# Mutating a minibinder against a limonene-1,2-epoxide hydrolase domain

The target was a bacterial limonene-1,2-epoxide hydrolase domain-containing protein.

Target sequence: MSSTAPSPAQVVRAFMKAMERLDYDAAVQHLAPACEYTNPPPIGTVHGPAGVRAVLEPFFAPTLENEFRILREATDGGLVFHERLDRHRLKDGWVELPVTGVYEVVDGKIAYWRDYFDAQTILSQWPRG

Starting binder sequence: MTREEKVEALIKELAALDPKKADASRLFFEYIKEGLGGNPEEYRAALDLLIGLLEATIDKVKSQ

Here is the predicted structure of the unmutated complex.
């Protein structure tokens, strides 16, 4: 290969960078066909790039931009761990959510992604009906 | 109006403004219906979340 294959951490960072731009077409290029994406209740687990988009697109639809600030990163083989501060720019300003993310990269694609966060912290700040 | 009926109405309103965002919201609604049916409290919370997201999205789209 004429270019160096990206490390697992580089794959995850590229995915998160695409999501900062709300560029779902670019983002899904980093996802394995059978990837698993888990959030705390009420969302739970969805599967595949289509499932990931089905959660993320409506969730970020009211946002103008995101910043997924990586505070700490550790890797072990294909496993990637992030401590993040997720920031979302809404019409009335930024909201913030501390998140721990766990990912597994297999054959250069994200096969597993689970976020841990206090759902009440984000839900209390997010649009509600 | 039930939560489901409100989601349907909001998706219809959004579809007139931004069909792609409406399609994404419908897919999410389908995941909620198929994936969360066994826990009524989580199901209701997911619908409330989607309602809020739809309302905020419609407001954003109308302001552009």
């Amino acid at each position: 290969m004429s270019s160096t294959a990206p490390s697992p951490a580089q794959v995850v960072r590229a995915f998160m960078k695409a999501m900062e731009r709300l560029d779902y077409d670019a983002a899904v290029q980093h996802l394995a066909p059978a990837c698993e994406y888990t959030n705390p209740p009420p969302i739970g687990t969805v599967h595949g790039p289509a499932g990931v988009r089905a959660v993320l697109e409506p969730f970020f639809a009211p946002t103008l931009e995101n910043e997924f600030r990586i505070l700490r990163e550790a890797t072990d083989g294909g496993l990637v761990f992030h401590e993040r501060l997720d920031r979302h720019r809404l019409k009335d300003g930024w909201v913030e959510l501390p998140v721990t993310g766990v990912y597994e990269v297999v054959d250069g694609k994200i096969a597993y992604w689970r976020d841990y966060f206090d759902a009440q912290t984000i839900l209390s700040q997010w649009p509600r009906g | 109006m039930t939560r489901e009926e409100k989601v349907e109405a909001l998706i219809k309103e959004l579809a007139a403004l931004d069909p792609k965002k409406a399609d994404a919201s419908r897919l999410f609604f389908e995941y909620i219906k198929e994936g969360l049916g066994g826990n009524p409290e989580e199901y209701r919370a997911a619908l409330d979340l989607l309602i809020g997201l739809l309302e905020a999205t419609i407001d954003k789209v109308k302001s552009q």

All structures and binding outcomes here were predicted by computer, not measured.

## Step 1: F28M and D59E

The binder's Phe28, in helix 2, rested against target Ile43, Val55 and Pro58, while its Asp59, in helix 3, formed a salt bridge with target Lys91. The variant ranked about the same, so the starting design remained the parent. Met28 touched only Pro58, and Glu59 preserved the bridge, suggesting that the aromatic ring was dispensable and either acid could serve.

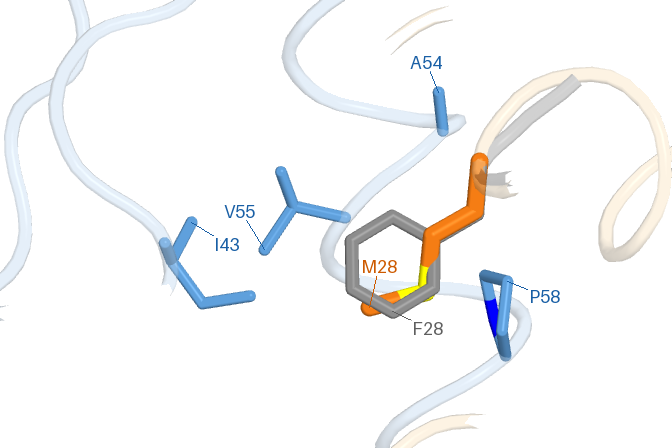
F28M beside target Ile43, Val55 and Pro58, with the old side chain gray, the new one orange and target residues blue. Throughout, dashed lines are the polar contacts of just the one model drawn; the description keeps to bonds found in a majority of the models.

## Step 2: E55G and Q64R

Glu55, in helix 3, grazed target Arg128 and Gly129; the binder's terminal Gln64 grazed target Leu64. Computed binding went down, and the parent stayed. Neither replacement held a lasting contact. Glycine's flexibility may have destabilized the helix.

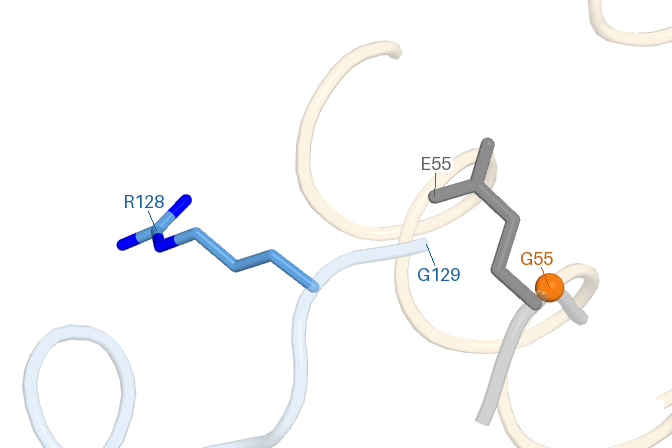
E55G near target Arg128 and Gly129.

## Step 3: T57F and K60Y

In helix 3, Thr57 touched target Ala61, while Lys60 met target Pro62 and Leu64 and hydrogen-bonded to the backbone of Ala61 and Thr63. This pair ranked far worse and was dropped. The binder could not be placed reliably, perhaps because two aromatic rings crowded that stretch of target.

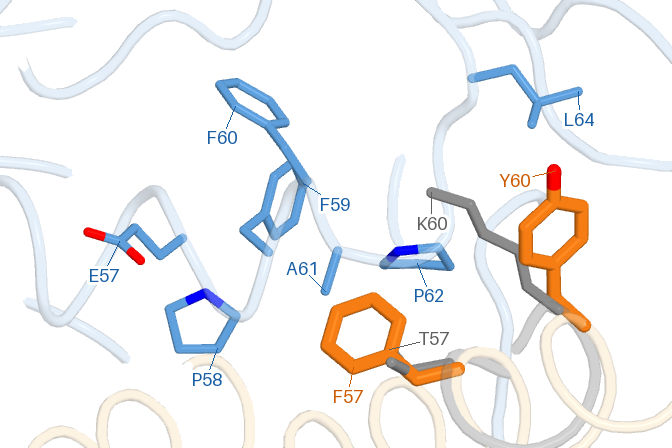
T57F and K60Y overlaid on the parent's pose, near target Ala61, Pro62 and Leu64.

## Step 4: F28M and L36R

Phe28 lay against target Ile43, Val55 and Pro58, and the binder's loop residue Leu36 against target Pro42. The variant outperformed the parent in silico and replaced it. Met28 kept only Pro58, and Arg36 had no persistent partner. Since F28M had brought no gain in step 1, a solvent-friendly arginine in the loop may have helped, though it was never tested alone.

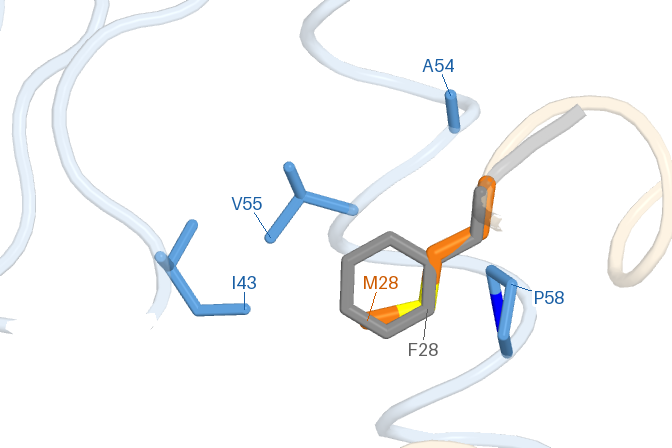
F28M with target Ile43, Ala54, Val55 and Pro58.

## Step 5: E42D and L53I

Along helix 3, Glu42 contacted target Pro41, and Leu53 contacted target Phe59. The modelled interface deteriorated sharply, and both mutations were discarded. Asp42 only brushed the target. Ile53 reached target Phe59, Pro62 and Trp126, but binder Tyr31 lost target Gly51 and Ala54, hinting at a shift that loosened helix 2.

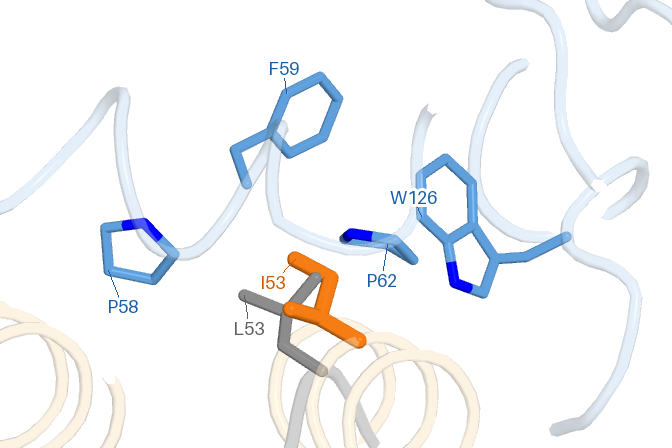
L53I among target Phe59, Pro62 and Trp126.

## Step 6: K21F and Y31M

In helix 2, Lys21 touched target Ala61, and Tyr31 covered target Val46, Gly51 and Ala54. Computed binding fell steeply, leaving the parent in place. Phe21 still met Ala61, while Met31 contacted target Ile43, Val46 and Val55. Uncovering Gly51 and Ala54 may have been costly.

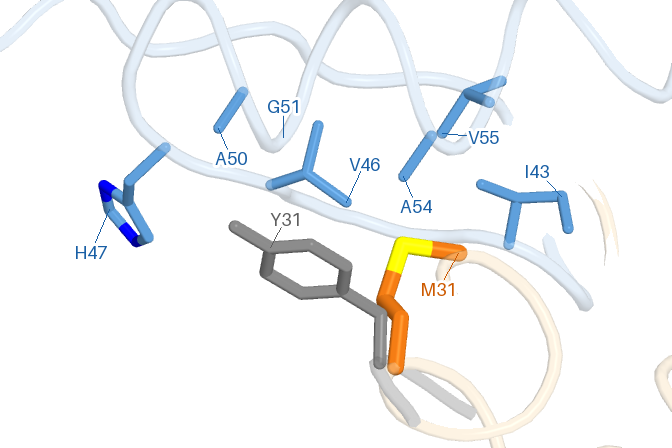
Y31M near target Ile43, Val46, Gly51, Ala54 and Val55.

## Step 7: L49D and L53V

Leu49 and Leu53, a turn apart in helix 3, met target Ile43 and Phe59, respectively. Expected to be a much weaker binder, the variant was rejected. No dependable binding arrangement emerged. Putting a charge against a hydrophobic patch while shortening its neighbor probably undermined the packing.

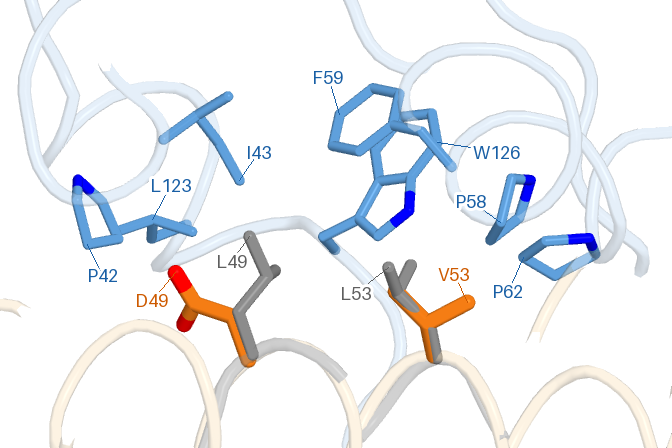
L49D and L53V overlaid on the parent's pose, near target Ile43, Phe59 and Trp126.

## Step 8: A16K and L53K

Ala16, in helix 1, had no regular target partner, whereas Leu53 leaned on target Phe59. The pair underperformed badly in silico and was set aside. The binder's placement became uncertain, plausibly because burying lysine's charge at position 53 was unfavorable.

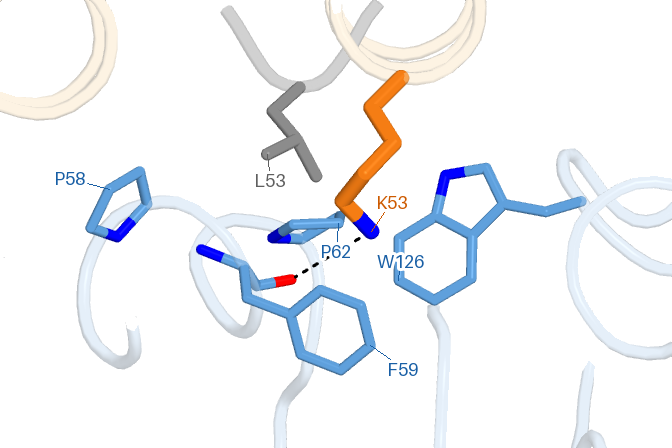
L53K beside target Phe59, Pro62 and Trp126.

## Step 9: L27A and E55M

Leu27, in helix 2, touched target Ala54; Glu55 now touched target Gly129 and hydrogen-bonded to its backbone. Computed binding went up, and both mutations were carried forward. Ala27 and Met55 kept those partners, without the hydrogen bond. Both residues suit helices, but the contacts did not explain the gain.

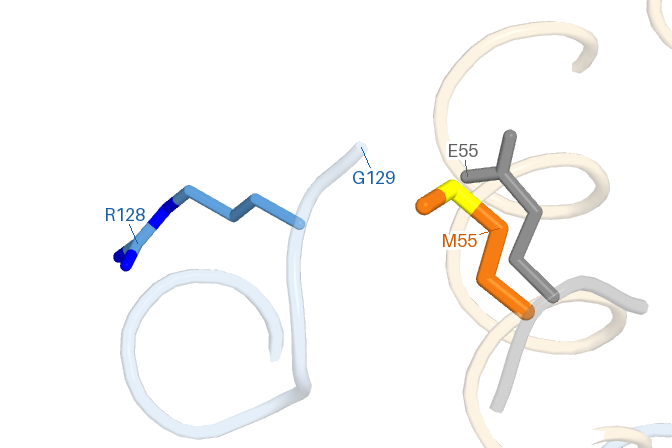
E55M near target Arg128 and Gly129.

## Step 10: Y31L and K60T

Tyr31 covered target Val46, Gly51 and Ala54. Lys60 touched target Pro62 and hydrogen-bonded to the backbone on either side. The modelled interface improved, making this the new parent. Leu31 covered the same patch, while Thr60 and binder Lys21 hydrogen-bonded to the target backbone at Pro62 and Ala61, respectively. Smaller side chains may have allowed a closer fit.

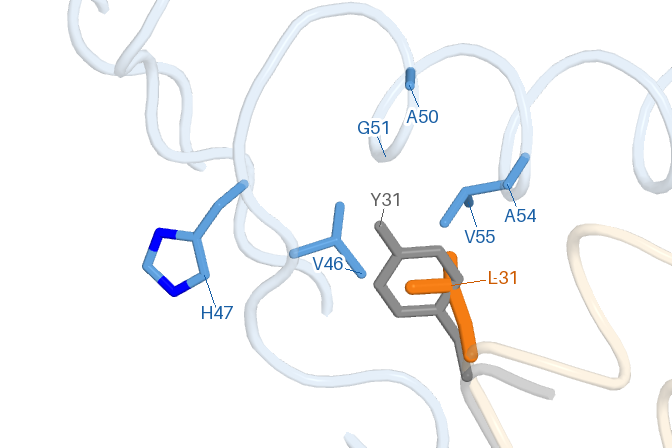
Y31L against target Val46, Gly51 and Ala54.

## Step 11: A56H and T57V

Ala56, in helix 3, sat against target Pro62 and Pro127, and Thr57 against target Ala61. The variant ranked worse and was not kept. His56 added target Leu90 and Trp126, and Val57 added Pro62. However, binder Lys21 and Thr60 lost their hydrogen bonds, which probably outweighed the extra packing.

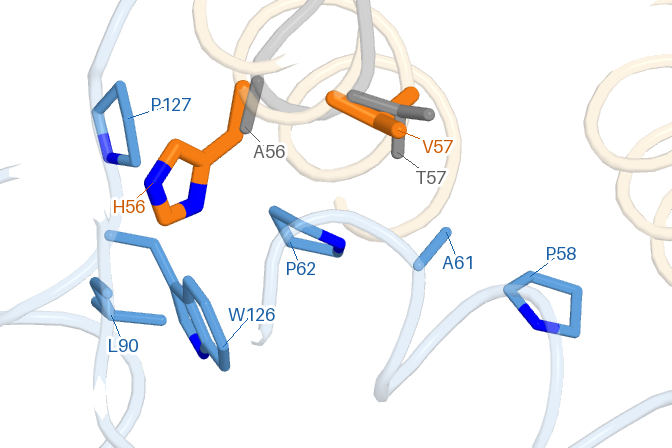
A56H and T57V among target Ala61, Pro62, Leu90, Trp126 and Pro127.

## Step 12: R36Y and L53R

Arg36 lacked a stable contact, while Leu53 lay against target Phe59 and Trp126. Computed binding dropped sharply, so the parent stood. Tyr36 skimmed target Pro42. Arg53 retained both aromatic partners, but binder Ala27, Ala45 and Leu49 lost contacts, as though accommodating a long, charged side chain had displaced the binder.

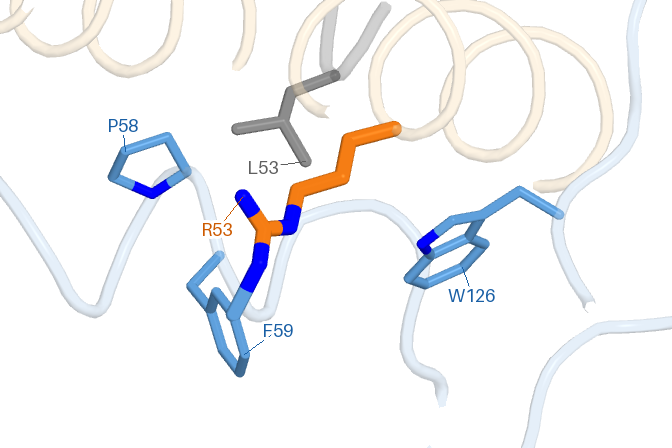
L53R beside target Pro58, Phe59 and Trp126.

## Step 13: L49V and A56S

Leu49 contacted target Ile43, and Ala56 contacted target Pro62 and Pro127. Computed binding was essentially unchanged, and the parent was retained. Val49 switched to target Pro42 and Leu123, while Ser56 kept Pro62. Staying hydrophobic at 49 and small at 56 apparently sufficed.

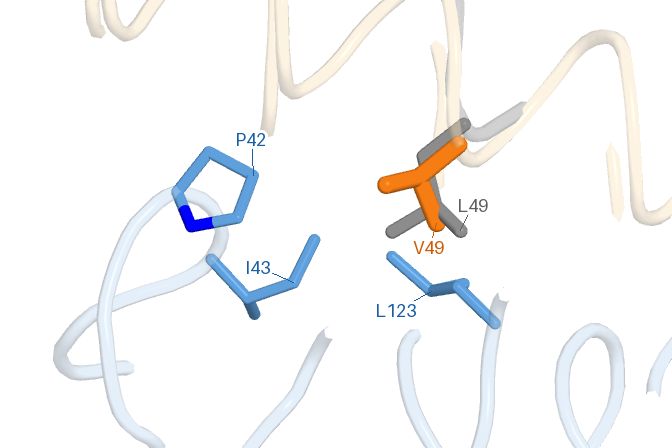
L49V near target Pro42, Ile43 and Leu123.

## Step 14: S25Q and D59L

Ser25, in helix 2, grazed target Pro58, and Asp59 paired with target Lys91. The variant ranked far below the parent and was discarded. Gln25 hydrogen-bonded to the Pro58 backbone, but Leu59 could not form the salt bridge, a plausible cause. Binder Lys21 and Ala27 also lost packing.

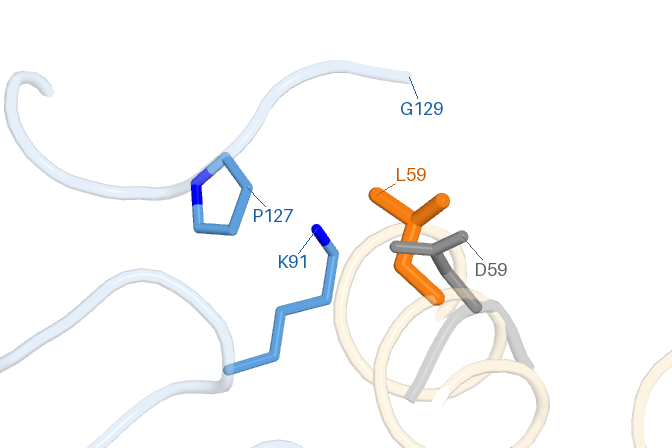
D59L near target Lys91, Pro127 and Gly129.

## Step 15: M28F and L53S

Met28 rested on target Val55 and Pro58, and Leu53 on target Phe59 and Trp126. The modelled interface deteriorated greatly; neither mutation was kept. Phe28 regained target Ile43. Ser53 touched target Pro62 and hydrogen-bonded to Trp126 but left Phe59, and binder Lys21 lost target Ala61. The new polar contact was probably a poor substitute for hydrophobic packing.

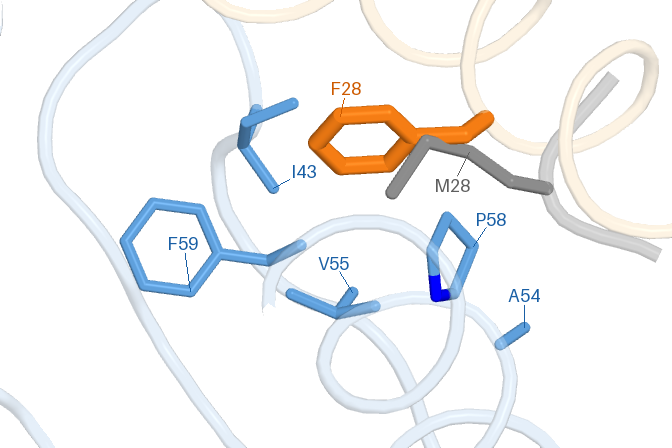
M28F among target Ile43, Val55 and Pro58.

## Step 16: L53F and D59I

Leu53 met target Phe59 and Trp126, while Asp59 bridged to target Lys91. This variant was expected to bind far more weakly and was dropped. Phe53 added target Pro58, Ile59 touched Lys91 without a salt bridge, and binder Lys21 lost its hydrogen bond. Extra bulk, lost charge or both could have been responsible.

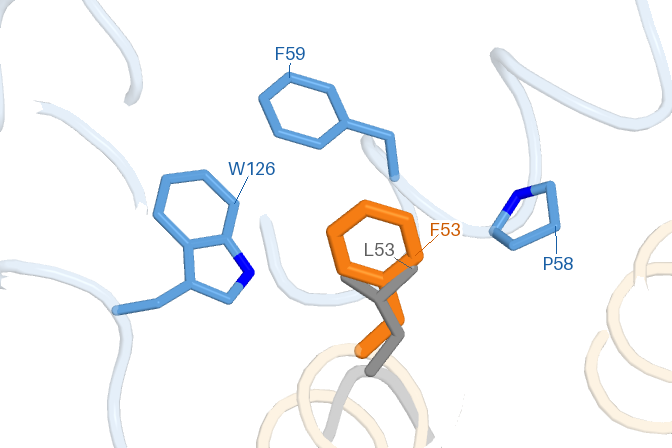
L53F against target Pro58, Phe59 and Trp126.

## Step 17: M28F and T60K

Met28 touched target Val55 and Pro58, and Thr60 hydrogen-bonded to target Pro62. Restoring both starting residues ranked far worse, so the parent remained. Phe28 recovered target Ile43, and Lys60 bonded to the target backbone at Ala61 and Thr63. Binder Lys21 lost its own bond to Ala61, possibly through competition between the lysines.

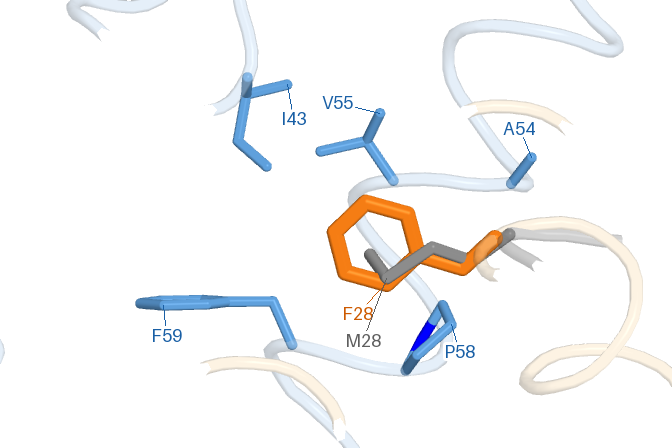
M28F with target Ile43, Val55, Pro58 and Phe59.

## Step 18: A45V and Q64R

Ala45, in helix 3, sat against target Pro42, and Gln64 brushed target Leu64. In silico, the pair underperformed by a wide margin and was rejected. Val45 left Pro42 and only grazed target Leu123; Arg64 found no lasting partner. Valine's bulk may have shifted the helix, since binder Asp59 now approached the like-charged target Asp92.

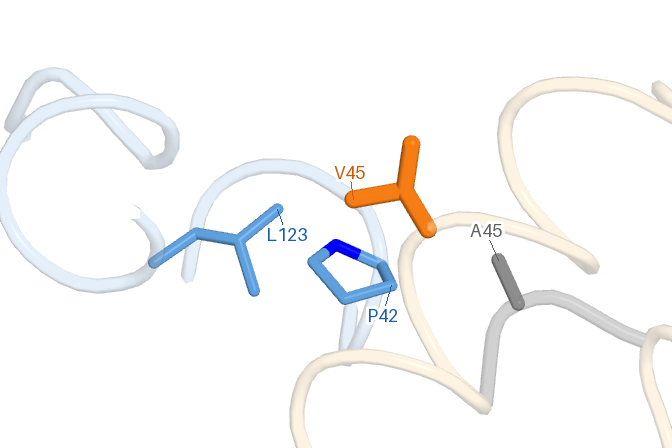
A45V near target Pro42 and Leu123.

## Step 19: L31H and E42A

Leu31 covered target Val46, Gly51 and Ala54, and Glu42 touched target Pro41. Computed binding went down, and the parent was kept. His31 hydrogen-bonded to the backbone of target Ile43 but left Gly51 and Ala54, while Ala42 merely skimmed target Pro42. Reduced packing at either site could explain the decline.

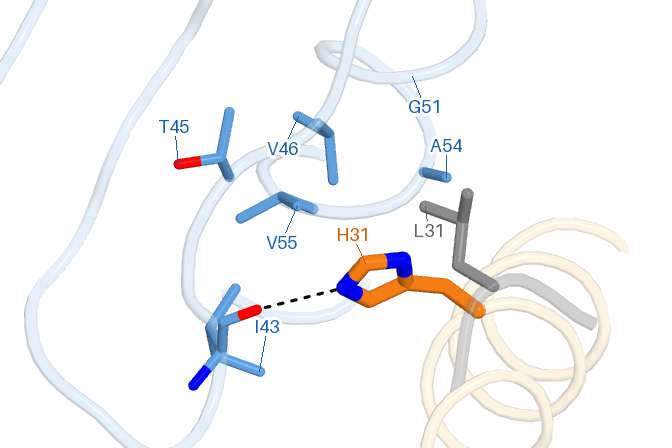
L31H among target Ile43, Val46, Gly51 and Ala54.

## The final design and what the target favored

The best design came from step 10. It carried L27A, F28M, Y31L, L36R, E55M and K60T, ranked far better than the start, and had a confidently predicted interface.

Final binder sequence: MTREEKVEALIKELAALDPKKADASRAMFELIKEGRGGNPEEYRAALDLLIGLLMATIDTVKSQ

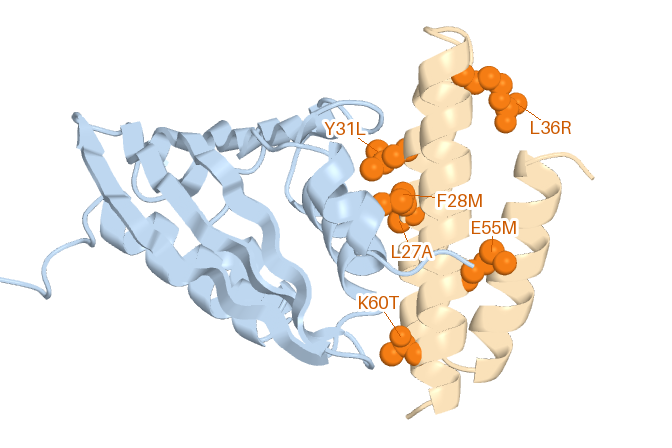
The final complex, with the target pale blue, the binder pale orange and side chains that differ from the start as orange spheres.

The predictions favored a largely hydrophobic face of modestly sized side chains on helices 2 and 3, although paired mutations left individual preferences as inferences. The clearest was binder Leu53 against target Phe59 and Trp126: every variant replacing it, even with isoleucine, ranked far worse. On helix 2, the favored combination put Leu31 over target Val46, Gly51 and Ala54, Met28 against target Val55 and Pro58, and alanine at 27. On helix 3, it kept positions 45 and 56 small and 49 hydrophobic.

Around that face, the predictions favored an acid at binder position 59 for target Lys91, with binder Lys21 and Thr60 hydrogen-bonding to the target backbone. They disfavored variants with charge at 49 or 53, aromatic rings at both 57 and 60, or glycine at 55, as well as those that traded these polar anchors for extra packing.